# Mutating a nanobody against an HNH domain-containing protein

Target, an HNH domain-containing protein: MTDKELDHYNKQQYKKMLAKIKEDSGCVDCGISNHIILDFDHIRDKKYNVSRMIHDGFSWKAIKKEIEKCEVVCANCHRIRTHNRLAG

Starting nanobody, numbered sequentially along its chain: QVQLQESGGGLVQAGGSLRLSCAASGGSLRFAYMAWFRQAPGKAREFAAGIRVRTGTTDYEDSVKGRFTISRDNAKNTMYLQMNSLKPEDTAVYYCAARRFIFTDNLSDEDAYDYWGKGTQVTVSS

Predicted complex (target, then binder):
Amino acid sequence: MTDKELDHYNKQQYKKMLAKIKEDSGCVDCGISNHIILDFDHIRDKKYNVSRMIHDGFSWKAIKKEIEKCEVVCANCHRIRTHNRLAG
Amino acid sequence: QVQLQESGGGLVQAGGSLRLSCAASGGSLRFAYMAWFRQAPGKAREFAAGIRVRTGTTDYEDSVKGRFTISRDNAKNTMYLQMNSLKPEDTAVYYCAARRFIFTDNLSDEDAYDYWGKGTQVTVSS
């Protein structure tokens, strides 16, 4: 396995791990569990965009630490949260 | 704030049964996983049983398999532990715990649990 093939394999494994984490949580606002439409919404101390951390080569430990600052929300609820934050 | 409150502990003779309850209240009750840990006198706290909130899938420590049954009432946000065929070595303080996320790490990792109850004593006499 080349270095590029190993890197690709590892990133795919982390993507599967994130999908499972999102599915197990479900949207905290509405309960939908389809990971395809679930995002990590920071509720404190945002340092990194979780969706970019895998691409940028962060360790799993670092990704977990960032996820702990988040709630899982679906796209619709995330948009509502964003609107409410700007309105306030 | 989220609060977890255990109940149902007490004194029981070996071979007997107890049912523990853990009621969750306050705050956001969106947990991915809930578990019972126990701490026997002079020993470290250890995982006993857990349940995935979304699916109801359960996990058990080997020493309690077949004797303990974990369940959850989603409508009441209450988790239960039915303990049958109790042995003196089951004597411990039992803690309810909840975590917002299931990482692919060890479910017995106490640092991953966001909320803890104060514990309830279970004593099994010979």

All structures and binding outcomes here are computed predictions, and none is an experimental measurement.

## Mutant 1

Q: What happens when F103L puts leucine in the nanobody's CDR3 loop?

A: The calculation strongly disfavors it. In the starting design, Phe103 rests against the target's Ile21, Lys64, Ile67 and Glu68, all in helices. With Leu103, the nanobody cannot be placed reliably on the target. Leucine is still hydrophobic, but it is smaller and branched, so this surface may need the broad, flat face of a ring.

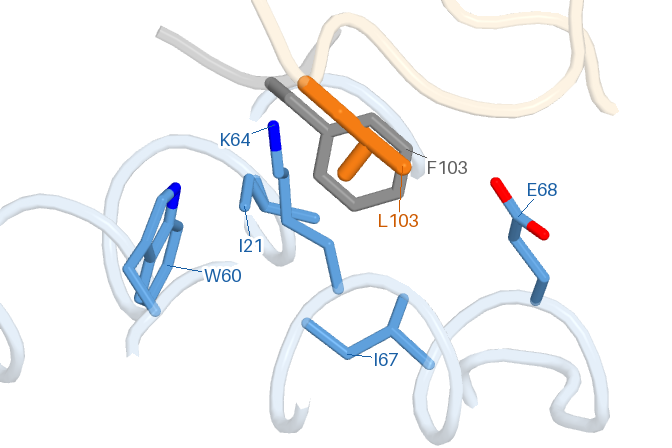
F103L beside target Ile21, Trp60, Lys64, Ile67 and Glu68, with the old side chain gray, the new one orange and target residues blue, as in all close-ups. Dashes in these pictures mark polar contacts in a single prediction; the description keeps to bonds found in a majority of the models.

## Mutant 2

Q: How does a positive charge fare at the same position, in F103K?

A: This mutant is heavily disfavored. Lysine could in principle pair with the target's Glu68, but no dependable binding pose emerges. It probably covers the target's Ile21 and Ile67 poorly, while bringing a charge near those nonpolar side chains and the positive Lys64.

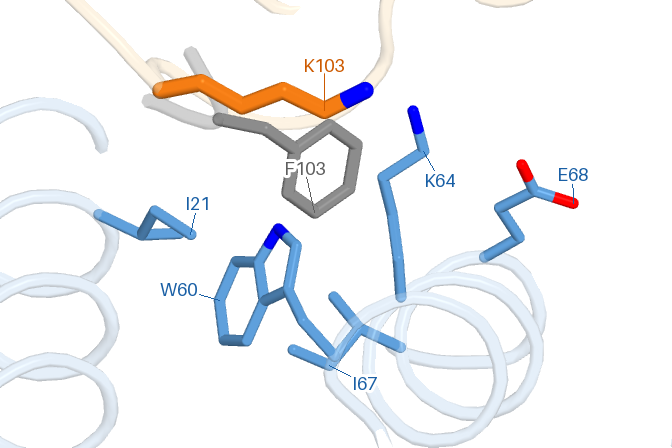
F103K with target Ile21, Trp60, Lys64, Ile67 and Glu68.

## Mutant 3

Q: What does A32Q do in CDR1?

A: It is strongly disfavored relative to the starting design. The small methyl group of Ala32 lies against Asp24 on a target helix, whereas the Gln32 mutant has no clear placement. One plausible reading is that the loop sits too close to the helix to admit a long polar side chain.

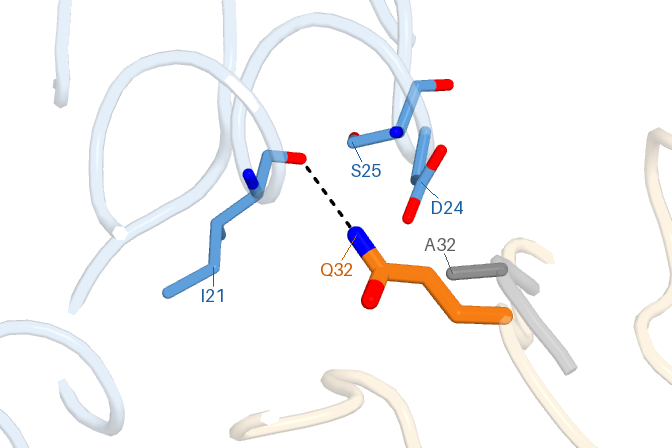
A32Q with target Ile21, Asp24 and Ser25.

## Mutant 4

Q: What is the effect of adding a hydroxyl to the ring at 103, with F103Y?

A: The calculation plainly disfavors it, though less severely than leucine or lysine. Tyr103 still touches the target's Ile21 and Lys64 but loses Ile67 and Glu68, perhaps because the ring shifts to accommodate its polar tip.

CDR1 changes too. The nanobody's Ala32 leaves target Asp24, while its Arg30 forms salt bridges with target Asp29 and Glu71 and approaches the like-charged Arg81. The new salt bridges are not enough to rescue the mutant.

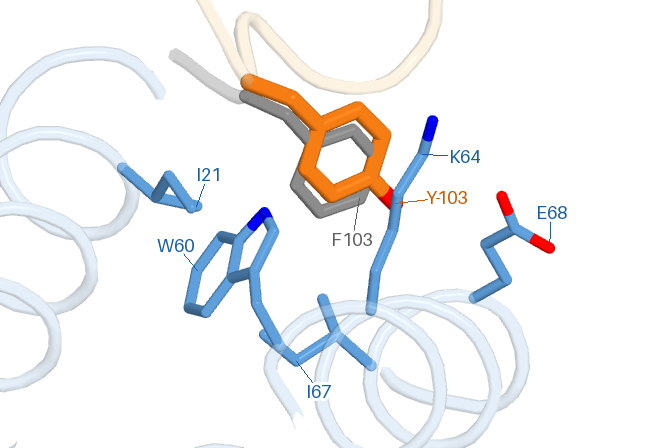
F103Y with target Ile21, Trp60, Lys64, Ile67 and Glu68.

## Mutant 5

Q: How does R100N, which shortens a CDR3 side chain and removes its charge, compare?

A: It is disfavored by a wide margin. Arg100 hydrogen-bonds to the backbone of the target's Glu68, in a helix, and Cys70, in a strand. Asparagine can also donate hydrogen bonds, yet the mutant finds no convincing pose. It probably lacks the reach of arginine, whose charged tip is well suited to backbone carbonyl oxygens.

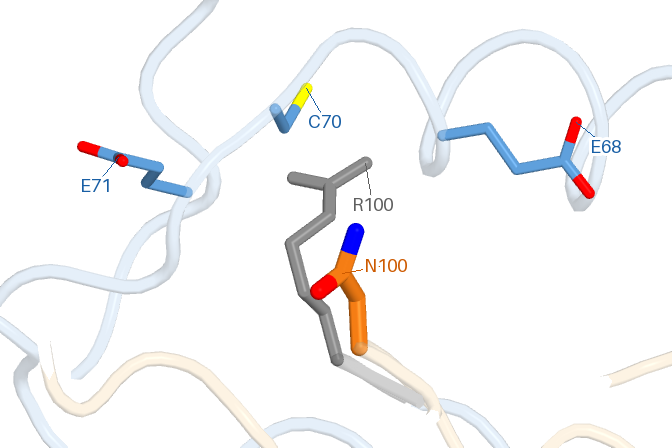
R100N with target Glu68, Cys70 and Glu71.

## Mutant 6

Q: What follows from R30L, a hydrophobic substitution in CDR1?

A: The mutation is strongly disfavored. Arg30 lies against Val28 in a target loop and hydrogen-bonds to its backbone. Leucine might seem a natural partner for valine, but the predicted complex becomes unreliable. A purely nonpolar side chain may be a poor match for a loop that also exposes polar backbone groups.

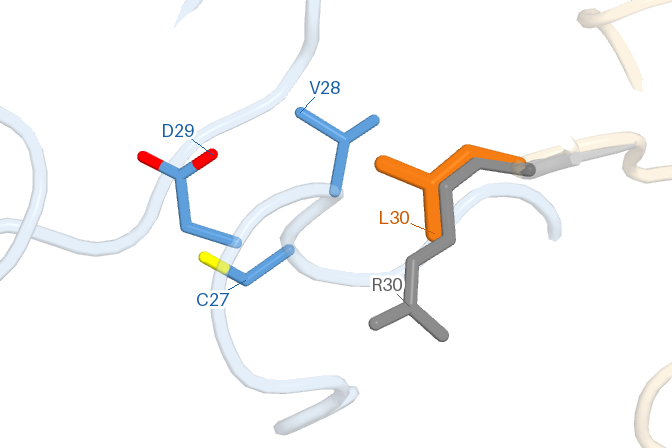
R30L, overlaid on the earlier design's pose, with target Cys27, Val28 and Asp29.

## Mutant 7

Q: What comes of R54I/R100Y, which changes CDR2 and CDR3 together?

A: The calculation weighs heavily against the pair. Arg54 hydrogen-bonds to the backbone of the target's helical Glu23, and Arg100 to that of Glu68 and Cys70. With both replaced, no trustworthy pose remains. Isoleucine has no side-chain donor and tyrosine has a very different shape from arginine, but their separate effects cannot be told apart.

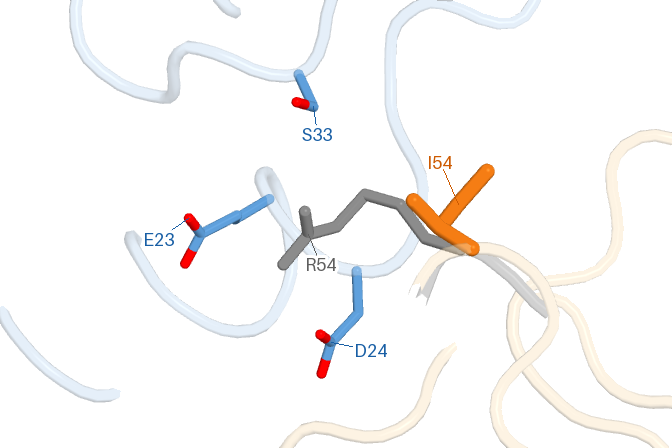
R54I, overlaid on the earlier design's pose, with target Glu23, Asp24 and Ser33.

## Mutant 8

Q: How does the nanobody respond to F101V/F103E in CDR3?

A: This mutant is also strongly disfavored. Phe101 and Phe103 both lean on the target's Ile21 and Ile67, and without them the binding pose is uncertain. Valine offers much less nonpolar surface, and glutamate would put a negative charge near target Glu68. Either change could be responsible.

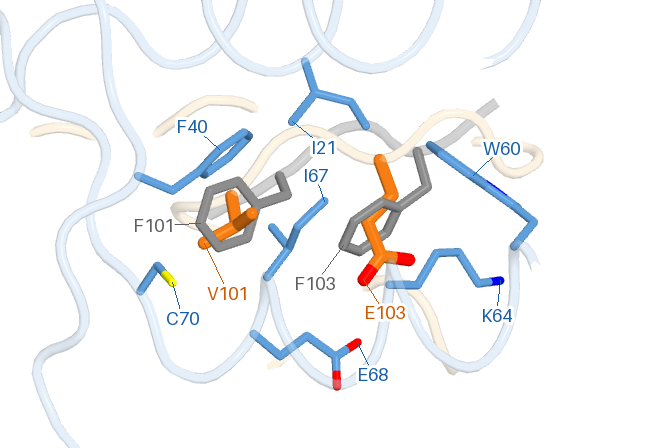
F101V/F103E, overlaid on the earlier design's pose, with target Ile21, Phe40, Trp60, Lys64, Ile67, Glu68 and Cys70.

## Mutant 9

Q: What does proline do near the start of CDR3, in R99P?

A: It is sharply disfavored. Arg99 makes no lasting contact with the target, yet the Pro99 mutant cannot be positioned with any certainty, so lost contacts do not explain the result. Proline restricts the backbone and lacks an amide hydrogen, which may distort the stretch carrying the nanobody's Arg100, Phe101 and Phe103.

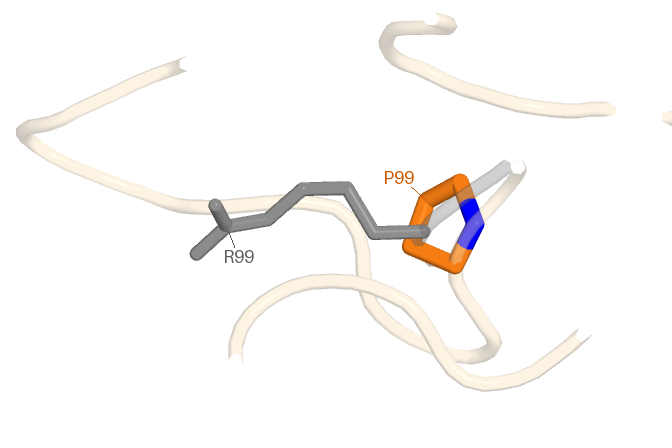
R99P, overlaid on the earlier design's pose, with no target residue close enough to draw.

## Mutant 10

Q: Where does R100S stand against the running best?

A: The calculation strongly disfavors it, and the starting design remains the running best. As with asparagine, no reliable pose is found. Serine is probably too short to replace the hydrogen bonds from Arg100 to the target backbone at Glu68 and Cys70, and it lacks the positive charge.

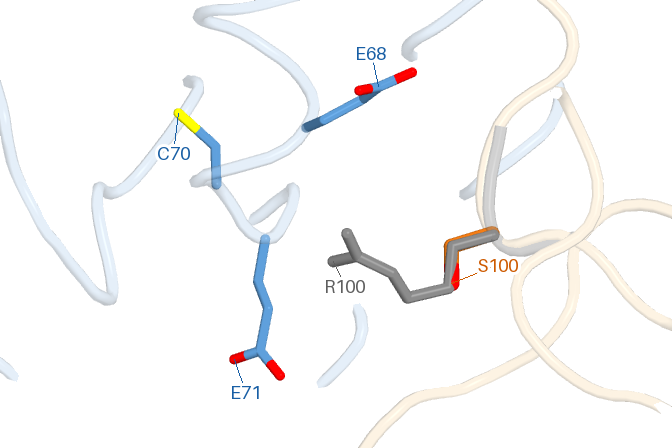
R100S, overlaid on the earlier design's pose, with target Glu68, Cys70 and Glu71.

## Mutant 11

Q: How does a flexible, nonpolar side chain fare at 103, in F103M?

A: Methionine is heavily disfavored. It can often mold itself to a hydrophobic surface, but here the packing of Phe103 around the target's Ile21 and Ile67 gives way to an ill-defined complex. Together with the leucine result, this suggests that ring shape matters as well as hydrophobicity.

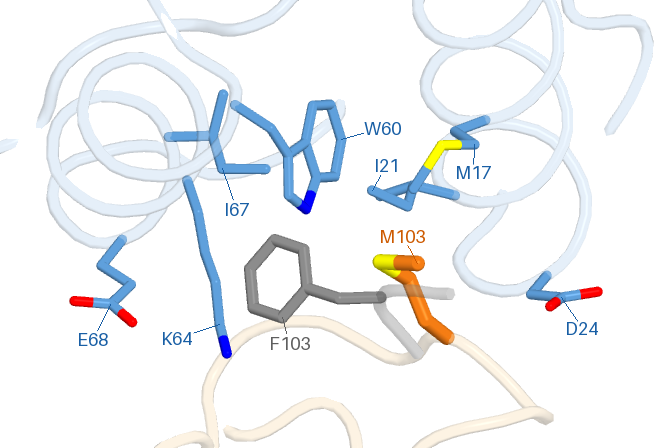
F103M with target Met17, Ile21, Asp24, Trp60, Lys64, Ile67 and Glu68.

## Mutant 12

Q: What happens when R99I places isoleucine near the start of CDR3?

A: The calculation favors it, and this mutant becomes the running best. Like the arginine it replaces, Ile99 has no steady contact with the target, so the effect appears indirect. The nanobody's Arg54 now touches target Ser33, in a loop, and its Phe101 extends to target Glu68. Meanwhile its Ala32 loses target Asp24, and its Asp114 comes near the like-charged Glu68.

Isoleucine suits an extended backbone and keeps the amide hydrogen that proline lacks. It may therefore support a helpful CDR3 shape, although the contacts do not establish this.

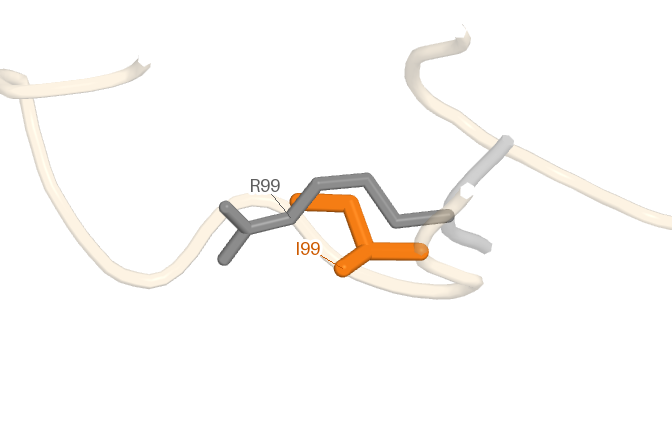
R99I, with no target residue close enough to draw.

## Mutant 13

Q: With R99I in place, what is the result of R100Y/F101Y?

A: The two tyrosines are strongly disfavored. In the running best, Arg100 bonds to the target backbone at Glu68 and Cys70, and Phe101 covers target Ile21, Ile67 and Glu68. The mutant has no credible pose. Losing Arg100 could be enough, given the earlier single mutations there, so this says little about Tyr101 itself.

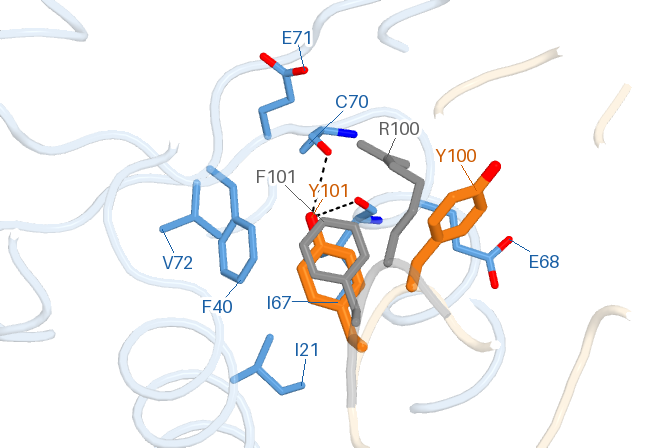
R100Y/F101Y with target Ile21, Phe40, Ile67, Glu68, Cys70, Glu71 and Val72.

## Mutant 14

Q: How does A32T in CDR1 compare with the running best?

A: It is favored by the calculation and is carried forward alongside R99I. Ala32 no longer touches the target consistently in the running best, whereas Thr32 settles against Ser25 on a target helix. Threonine seems to add just enough bulk to bridge a small gap. The longer glutamine, tried on the starting design, may have added too much.

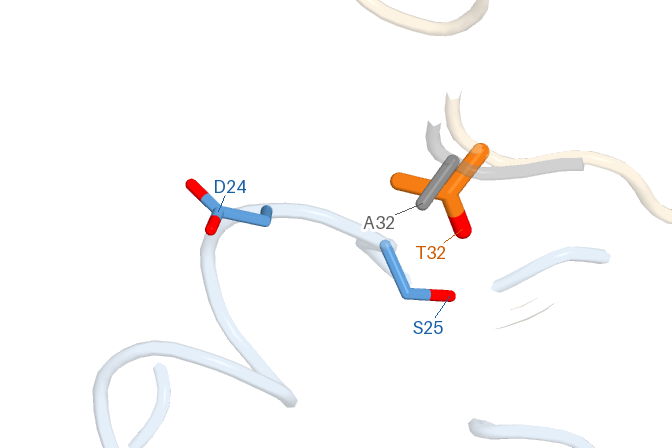
A32T with target Asp24 and Ser25.

## Mutant 15

Q: What do the conservative mutations R30K/F101Y do together?

A: The calculation strongly disfavors them. In the running best, Arg30 touches target Val28 and bonds to its backbone, packs and forms a salt bridge with Glu71 on a strand, and sits near the like-charged Arg81. Lys30 keeps only the packing against Val28.

Tyr101 retains the target's Ile21 and Ile67, trades Glu68 for Val72, and adds a hydrogen bond to the Cys70 backbone. A new hydrogen bond is thus no guarantee of better predicted binding, and neither mutation can be singled out as the cause.

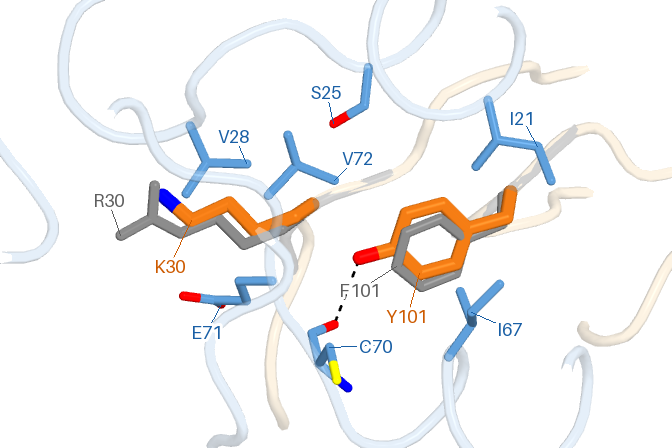
R30K/F101Y with target Ile21, Ser25, Val28, Ile67, Cys70, Glu71 and Val72.

## Mutant 16

Q: What is the outcome of S28T/R30H, both in CDR1?

A: This pair is favored, and both mutations join R99I and A32T in the running best. The nanobody's Ser28 only grazes target Ile43 and Glu71, and Thr28 makes no steady contact. His30 stays against target Val28 but gives up the backbone hydrogen bond and the contacts with Glu71. It also avoids the like-charge approach to target Arg81.

A compact, polar and mostly neutral ring may suit this spot. However, Lys30 shows the same contacts in a disfavored mutant, so contacts alone do not explain the gain, and Thr28 may contribute too.

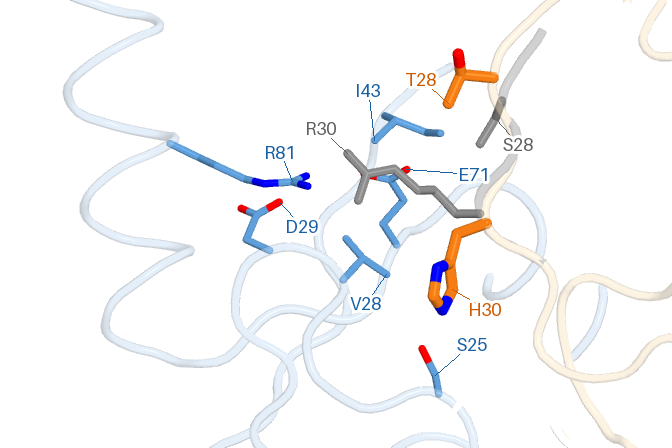
S28T/R30H with target Ser25, Val28, Asp29, Ile43, Glu71 and Arg81.

## Mutant 17

Q: What does a neutral polar side chain do at 103, in F103Q?

A: It is strongly disfavored, leaving the running best unchanged. Phe103 now spans the target's Ile21, Trp60, Lys64, Ile67 and Glu68. Gln103 hydrogen-bonds to Trp60 and still touches Lys64, but loses the rest. The polar bond apparently cannot make up for uncovering the isoleucines.

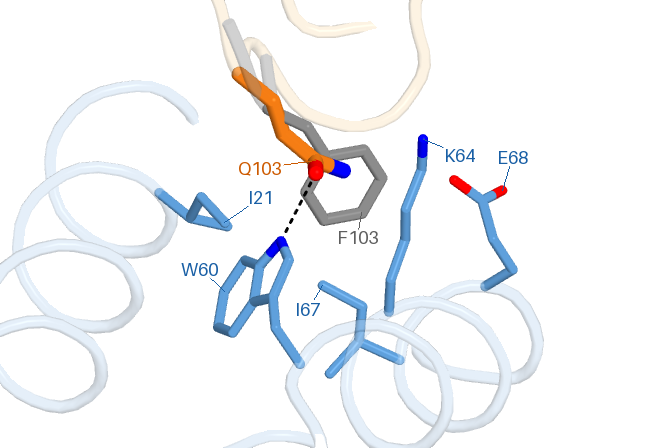
F103Q with target Ile21, Trp60, Lys64, Ile67 and Glu68.

## The best design and what the target wants

The best design overall is mutant 16, carrying S28T/R30H/A32T/R99I. The calculation strongly favors it over the starting nanobody and predicts its interface with confidence.

Final sequence: QVQLQESGGGLVQAGGSLRLSCAASGGTLHFTYMAWFRQAPGKAREFAAGIRVRTGTTDYEDSVKGRFTISRDNAKNTMYLQMNSLKPEDTAVYYCAAIRFIFTDNLSDEDAYDYWGKGTQVTVSS

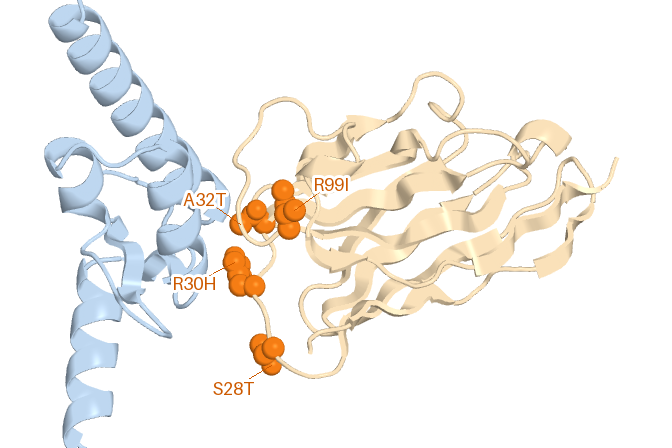
The whole final complex, with the target pale blue, the nanobody pale orange and the side chains that differ from the start as orange spheres.

The predictions favor an interface carried by CDR3. Nanobody Phe103 covers the target's helical patch around Ile21, Trp60 and Ile67, and every replacement tried is disfavored, tyrosine least severely. Phe101 shares that patch, though it is never mutated alone. Position 100 appears to need the reach and hydrogen-bond donors of arginine for the target backbone at Glu68 and Cys70. Behind these contacts, isoleucine is favored at 99.

Around this core, the predictions favor a small threonine at nanobody position 32 against target Ser25, and His30, in combination with Thr28, against target Val28. The nanobody's Arg54 bonds to target Ser33 and the Glu23 backbone, and its Ile102 rests on target Asp24, but neither is tested in isolation. The effect of the remaining like-charge pairs, nanobody Arg52 near target Lys20 and nanobody Asp114 near target Glu68, is also unknown.

The calculation argues against proline at 99, glutamine at 32, leucine at 30, short polar side chains at 100, and trading the ring at 103 for an aliphatic, charged or polar group, even one that gains a hydrogen bond.